The target is a helix-turn-helix transcriptional regulator: MADEINEIGDRLRWIREARQMNQATFCRLVKIEQQAWNNYERGTRRISLDQALKVCAKTGASLDFIYRGISSALPHDLAMAIEEQQRKGARRR

The starting binder is a nanobody (VHH): QVQLQESGGGLVQPGGSLRLSCAASGRIIKNDDSSWFRQAPGKEREFVAVALGDDKEAFYADSVQGRFTVSRDDAKNTVYLQMNSLKPEDTAVYYCAIHPDFGTGESVFYWGQGTQVTVSA

Predicted complex (target, then binder):
Amino acid sequence: MADEINEIGDRLRWIREARQMNQATFCRLVKIEQQAWNNYERGTRRISLDQALKVCAKTGASLDFIYRGISSALPHDLAMAIEEQQRKGARRR
Amino acid sequence: QVQLQESGGGLVQPGGSLRLSCAASGRIIKNDDSSWFRQAPGKEREFVAVALGDDKEAFYADSVQGRFTVSRDDAKNTVYLQMNSLKPEDTAVYYCAIHPDFGTGESVFYWGQGTQVTVSA
């Protein structure tokens, strides 16, 4: 459960970073309150379905990617950009 | 096929102004989010401004807030970036990008080729 929520948060961060946006800018794009979004990325709150759908509508991300880490339905350009952000995140750790 | 044609870049003195244009063909862009990004030499590409298609809001990176204004002319299928009070730090290649609402079945972003803006003392 805690690992799942942290993994969801990481995938949300990768989606945002694939758009080359900070949290404030991204939250205006997807129309999610910034404090709530920060909690989702940090893994202190699980993103709700309604909020996740806002992300999908603006980014092309899928619910399967956000909640389950399944990349097969992602648009190719988004999948490649997320893969790059995963590599950068791994290096920072 | 969708094409984005950027124009309006050039050399300008600090404190000057430029207006960039991004004319689209092959797609009506009035309902798309229309963005500007820039990339300075040796740096990663960064967000500058966006004009949202759904509610017509616009918002900006902190570094350009109050100096840059994004606008659109839907009749010309064109997006503009008005850049005032330019600084040497604004020197970069500026890119136009169109981000379709993915609820329409679109799966790709459209990018222009970029236009150079140089602000030199």

Residues are numbered sequentially along each chain, with no antibody numbering scheme. All structures and binding effects here are computed predictions, not measurements.

The site spans helices and their connecting loops. The target's K58 forms salt bridges with the binder's D33 and D54, and its K31 with the binder's D55 and E57. Binder F59 rests on target T25, R28 and L29, while the framework covers target Q20 and M21 and pairs with K88. CDR3 reaches target R19, T59 and G60.

Mutations are always in the binder. Each variant is made from, and compared with, the best design so far, called the baseline.

## Variant 1

Problem: D33 in CDR1 pairs with target K58, and D101 in CDR3 grazes target A57. What does D33->E/D101->E do?

Solution: The variant is predicted to bind more weakly, and its pose is uncertain. Both charges survive, so the extra length may fit poorly, though at which position is unclear.

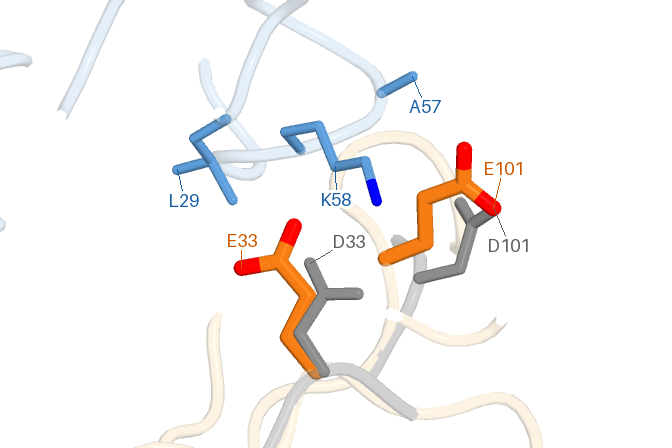
D33->E/D101->E laid onto the earlier pose near target L29, A57 and K58, with old side chains gray, new ones orange and target residues blue. Here and below, any dashes link polar atoms that lie close in one sampled model; the discussion ignores those that don't recur across predictions.

## Variant 2

Problem: N31 in CDR1 has no lasting contact with the target. How does N31->D fare?

Solution: Predicted affinity is higher, and this becomes the baseline. D31 makes no stable contact either. Negative charge might suit this basic site from a distance, but the contacts offer no explanation.

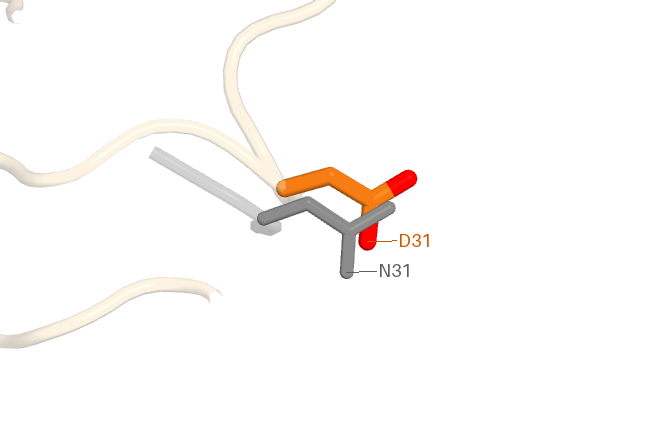
N31->D, with no target residue close enough to draw.

## Variant 3

Problem: In CDR3, F102 lies against target K58, T59, G60 and P75, with a backbone hydrogen bond to A57. F109 only brushes target R19, T59 and D77. What follows from F102->L/F109->W?

Solution: A predicted gain, and both mutations are carried forward. L102 merely grazes target A57, while W109 settles against target R19 and hydrogen-bonds to the K58 backbone. Binder H99 loses its packing on R19. Tryptophan's broad ring and NH donor may outweigh the lost contacts, but neither mutation is tested alone.

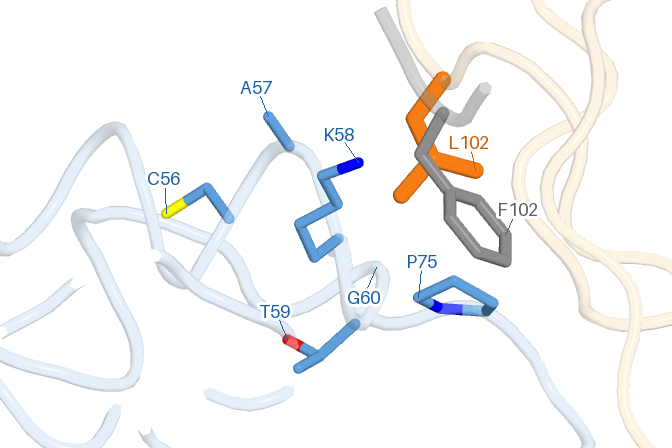
F102->L beside target C56, A57, K58, T59, G60 and P75.

## Variant 4

Problem: F59 in CDR2 rests on target T25 and R28. What is the effect of F59->L?

Solution: Predicted binding is weaker. L59 keeps R28 but loses T25, and new contacts from binder E44 and F47 to target Q20 do not compensate. A flat aromatic ring probably covers this helix better.

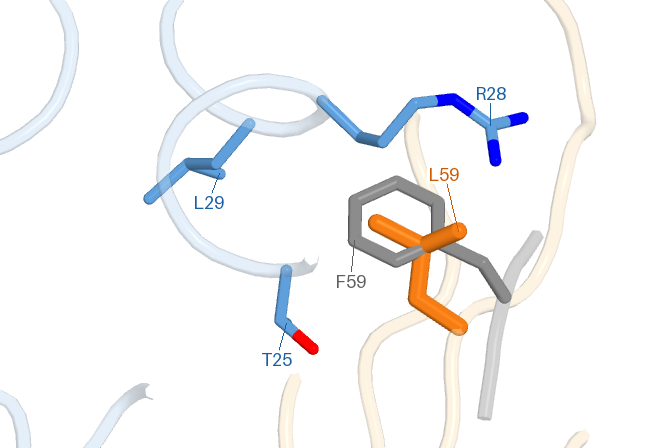
F59->L beside target T25, R28 and L29.

## Variant 5

Problem: K30 in CDR1 makes no consistent target contact. What happens with K30->S?

Solution: Predicted affinity is about the same, so the baseline stays. S30 is also out of contact, and removing a positive charge here seems to matter little.

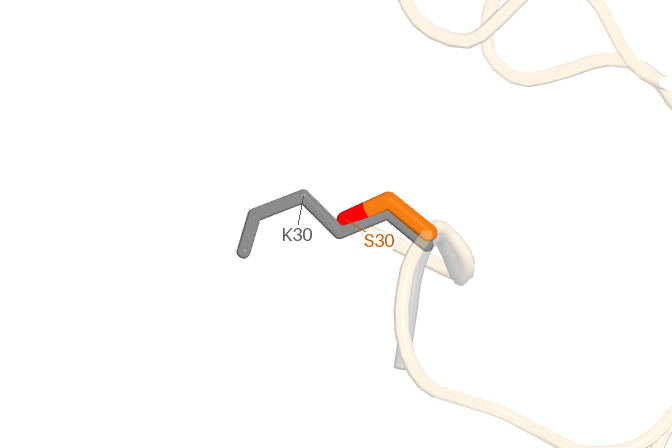
K30->S, with no target residue within drawing range.

## Variant 6

Problem: L52 in CDR2 lightly touches target R28, L29 and K31. How does L52->K compare?

Solution: It is inferior by the score. K52 hydrogen-bonds to the backbone of target R28 but brings its positive charge close to target K31. Repulsion may contribute, as may the cost of placing a charge at the interface.

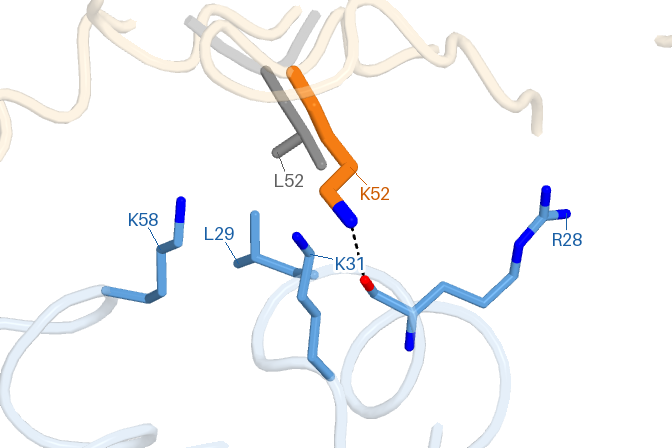
L52->K near target R28, L29, K31 and K58.

## Variant 7

Problem: In CDR2, D54 forms a salt bridge with target K58, and F59 covers target T25 and R28. What comes of D54->L/F59->L?

Solution: A large predicted loss, with no reliable pose. F59->L alone costs less, which suggests that removing the acid facing K58 adds to the damage.

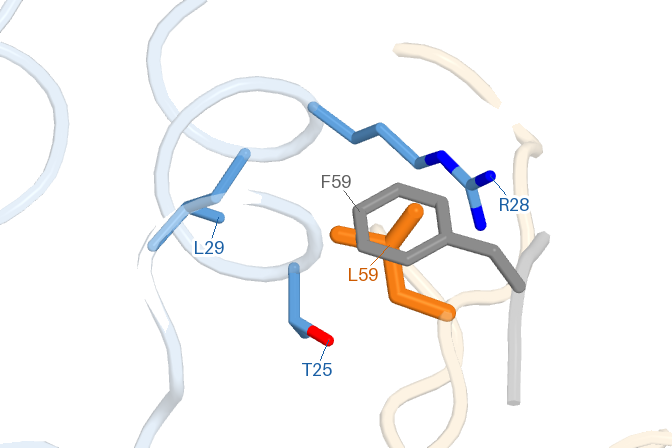
F59->L, one mutation of the pair, near target T25, R28 and L29.

## Variant 8

Problem: I28 in CDR1 has no regular contact with the target. What does I28->L do?

Solution: Predicted binding is essentially unchanged, and the baseline keeps I28. Leucine likewise stays clear of the target, so a similar hydrophobic side chain probably serves equally well.

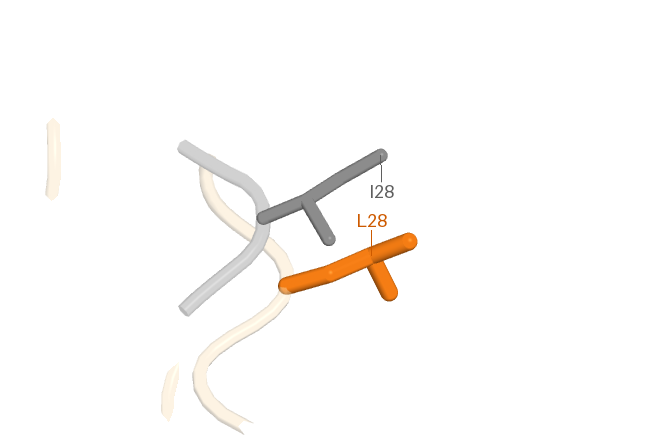
I28->L, with no target residue near enough to show.

## Variant 9

Problem: L52 skims target R28, L29 and K31, while F59 lies on target T25 and R28. How does the CDR2 pair L52->F/F59->N fare?

Solution: Predicted affinity is far lower. F52 packs against target R28 and L29, N59 touches and hydrogen-bonds to T25, and binder D33 picks up L29. However, the salt bridges from binder D55 to target K31 and binder E57 to target R28 disappear. The new packing apparently cannot replace them and the ring at 59.

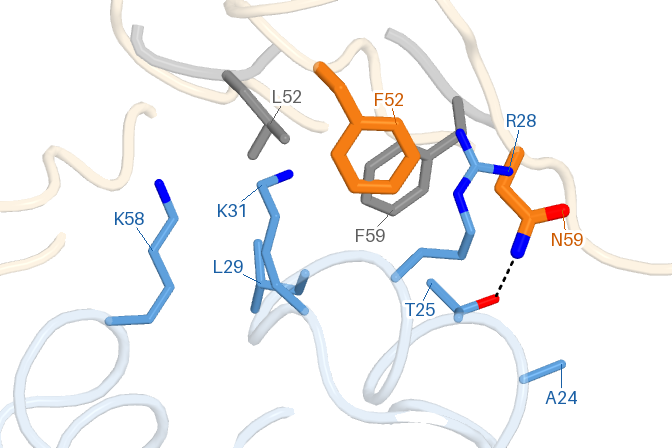
L52->F/F59->N among target A24, T25, R28, L29, K31 and K58.

## Variant 10

Problem: D33 in CDR1 and D54 in CDR2 both pair with target K58. What results from D33->E/D54->E?

Solution: The variant is predicted to bind much more weakly, and the model cannot place it confidently. With charge preserved, the likely issue is geometry: glutamate's extra carbon may push one or both acids out of position.

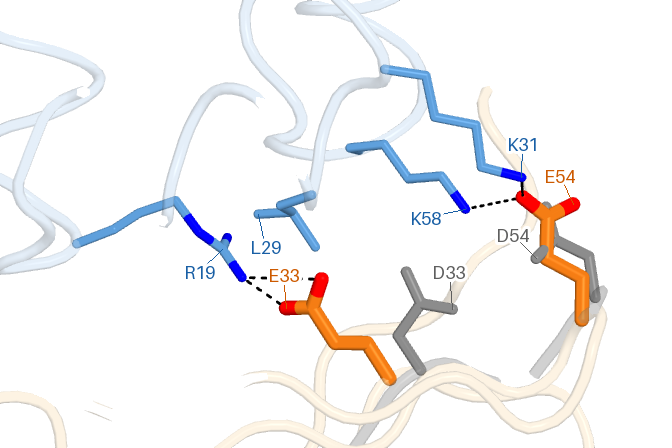
D33->E/D54->E near target R19, L29, K31 and K58.

## Variant 11

Problem: D54 in CDR2 is salt-bridged to target K58, which H99 in CDR3 just brushes. What about D54->E/H99->Y?

Solution: It is far inferior by the score and has no dependable pose. A longer acid and a larger ring might crowd K58, but their effects cannot be separated.

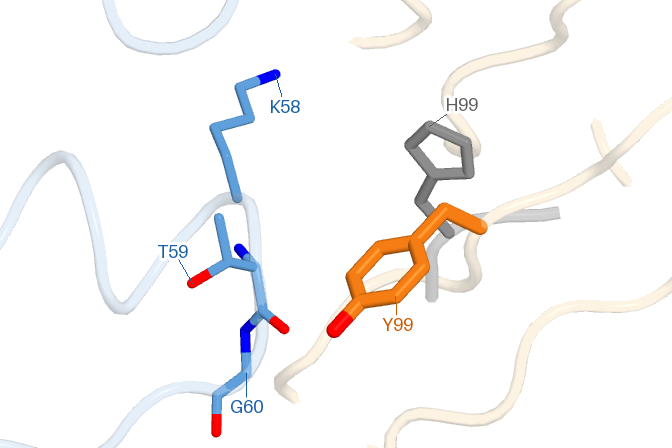
H99->Y beside target K58, T59 and G60.

## Variant 12

Problem: L52 sits in loose contact with target R28, L29 and K31. What is the effect of L52->E?

Solution: Predicted binding is weaker. E52 forms a salt bridge with target K31, but binder D55 loses its own, so the new acid seems only to displace an existing partner. Either sign of charge at 52 brings a predicted loss, hinting that a neutral side chain fits better.

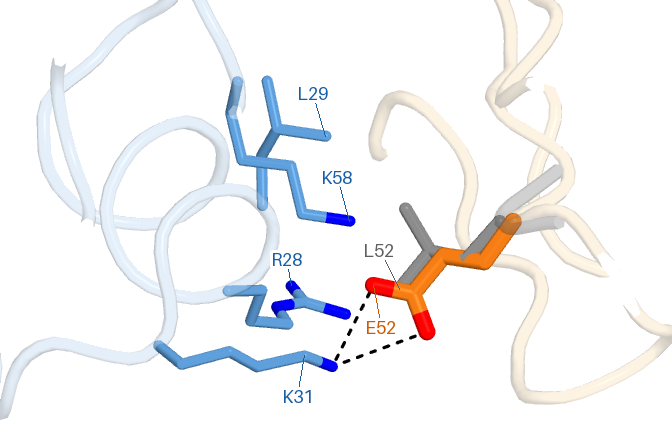
L52->E near target R28, L29, K31 and K58.

## Variant 13

Problem: In CDR2, D54 pairs with target K58 and E57 with target R28. How does D54->H/E57->D compare?

Solution: Predicted affinity drops steeply, and no trustworthy pose emerges. Histidine lacks the negative charge that suits K58, and a shorter acid may fall short of R28. Either could be responsible.

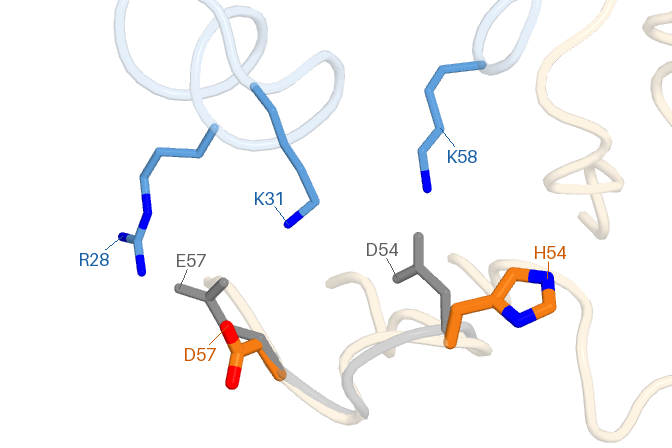
D54->H/E57->D laid onto the earlier pose, near target R28, K31 and K58.

## Variant 14

Problem: L52 in CDR2 grazes target R28, L29 and K31, and P100 in CDR3 has no persistent contact. What follows from L52->D/P100->R?

Solution: A predicted loss, despite added contacts. D52 bridges to target K31 and K58, while R100 stays out of contact. Binder F47 gains target Q20, binder S107 hydrogen-bonds to the target's C56 backbone, and binder W109 gains target T59. The contacts do not explain the loss; burying an acid or giving up proline's rigidity might.

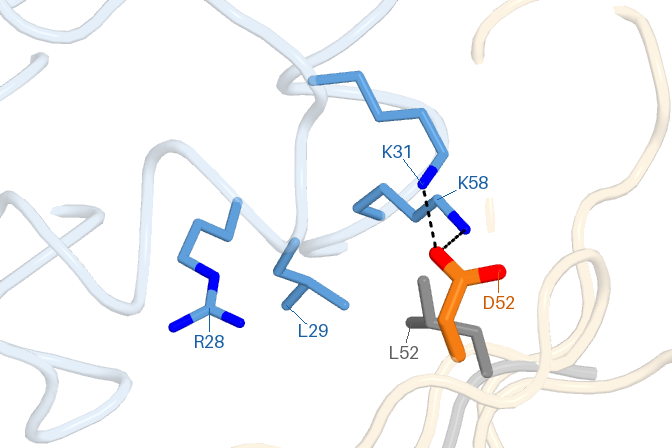
L52->D near target R28, L29, K31 and K58.

## Variant 15

Problem: D33 in CDR1 makes a salt bridge with target K58. What happens with D33->I?

Solution: Predicted binding is much weaker, and the pose becomes uncertain. Isoleucine cannot pair with lysine's charge. As a lone mutation, this is the clearest evidence that D33 anchors the modelled interface.

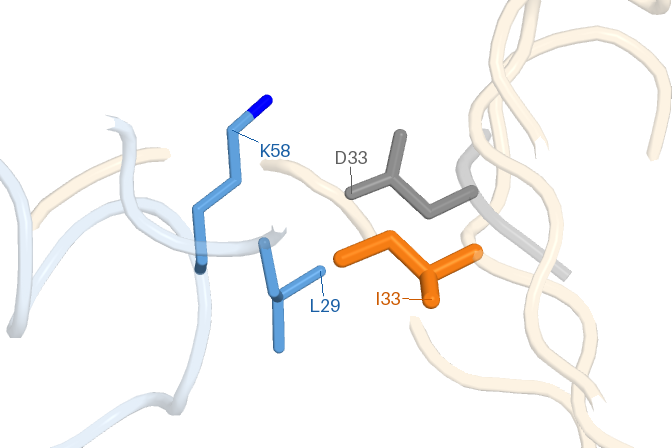
D33->I beside target L29 and K58.

## Variant 16

Problem: In CDR3, D101 now has no stable target contact, and S107 skims target G60 and P75. What does D101->P/S107->A do?

Solution: The variant is far inferior by the score, without a reliable pose. So little contact hardly accounts for this. Proline's constrained backbone or the loss of polar groups may reshape the loop.

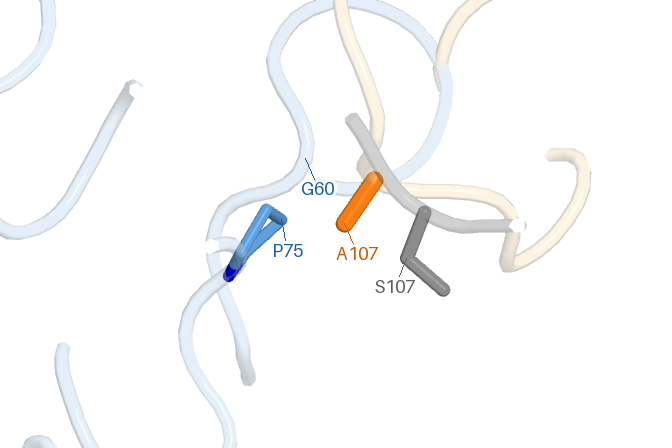
S107->A laid onto the earlier pose, near target G60 and P75.

## Variant 17

Problem: F59 in CDR2 covers target T25 and R28, and L102 in CDR3 brushes target A57. How does F59->H/L102->Y fare?

Solution: Predicted affinity is far lower, and the binder's placement is unresolved. A smaller, more polar ring at 59 may pack less well, in keeping with the other replacements there, though Y102 could also contribute.

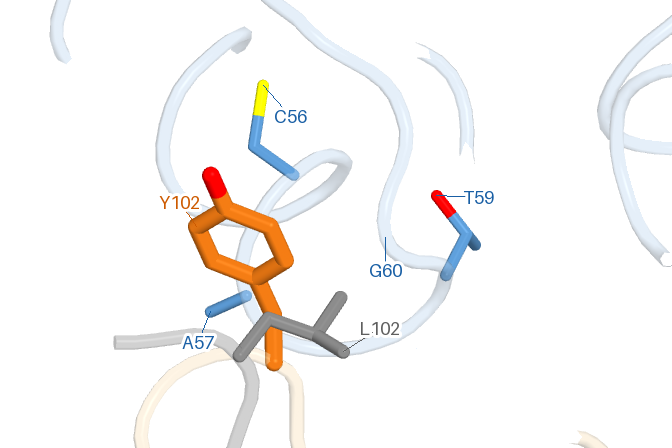
L102->Y near target C56, A57, T59 and G60.

## Variant 18

Problem: Neither T104 nor E106 in CDR3 holds a lasting contact with the target. What comes of T104->G/E106->R?

Solution: The variant is predicted to bind much more tightly and becomes the baseline. G104 remains out of contact, and R106 only grazes target C56 and A57, too little to explain the gain. Glycine's flexibility or the charge reversal may help the loop settle, but neither is isolated.

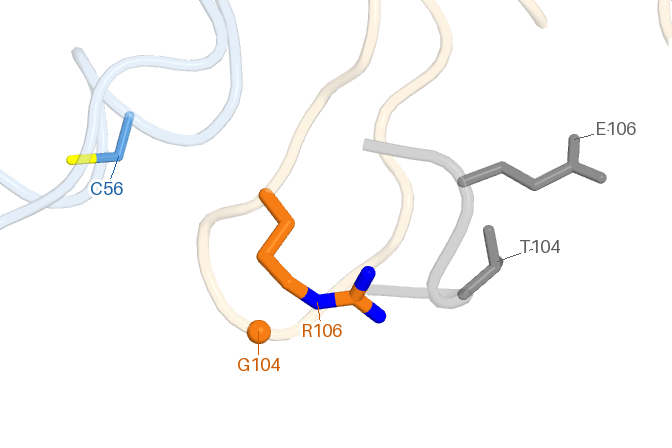
T104->G/E106->R near target C56, with the old binder laid onto the new pose.

## The final design

The best design is variant 18, carrying N31->D/F102->L/T104->G/E106->R/F109->W. Its predicted binding is far stronger than the starting nanobody's, and its interface is modelled with confidence.

Final sequence: QVQLQESGGGLVQPGGSLRLSCAASGRIIKDDDSSWFRQAPGKEREFVAVALGDDKEAFYADSVQGRFTVSRDDAKNTVYLQMNSLKPEDTAVYYCAIHPDLGGGRSVWYWGQGTQVTVSA

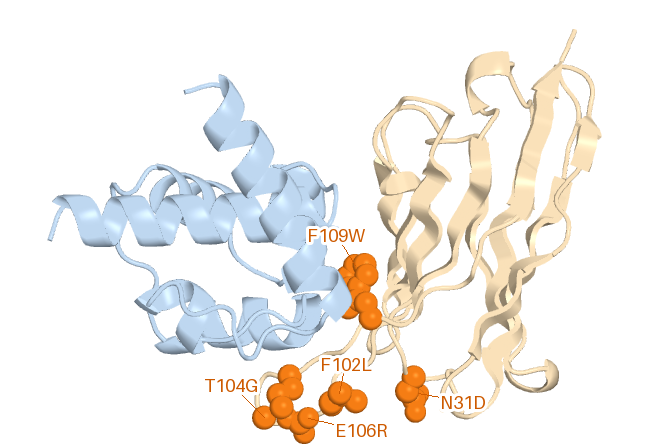
The final complex, with the target pale blue, the binder pale orange and side chains that differ from the start as orange spheres.

## What this target wants

The predictions favor acids facing the target's basic residues: binder D33 at K58, D55 at K31, E57 at R28 and E44 at K88. Aspartate also looks preferable at binder 54. Its salt bridge is absent from the final model, yet every variant replacing it, always alongside another mutation, shows a large predicted loss.

They also favor broad side chains for packing. Binder F59 ends up on target R28 and L29, and binder W109 lies on target R19 while hydrogen-bonding to the K58 backbone. In the framework, F37 and R45 meet target Q20, F47 covers target M21 and T25, and W111 hydrogen-bonds to target D77, although none of these is varied. Binder D31 and the G104/R106 pair bring predicted gains with little or no direct contact.

The predictions argue against removing or lengthening the acids around target K58, putting a charge at binder 52, replacing binder F59 with something smaller or more polar, and combining proline at binder 101 with alanine at 107. Added contacts alone do not ensure higher predicted affinity, especially when they displace existing salt bridges.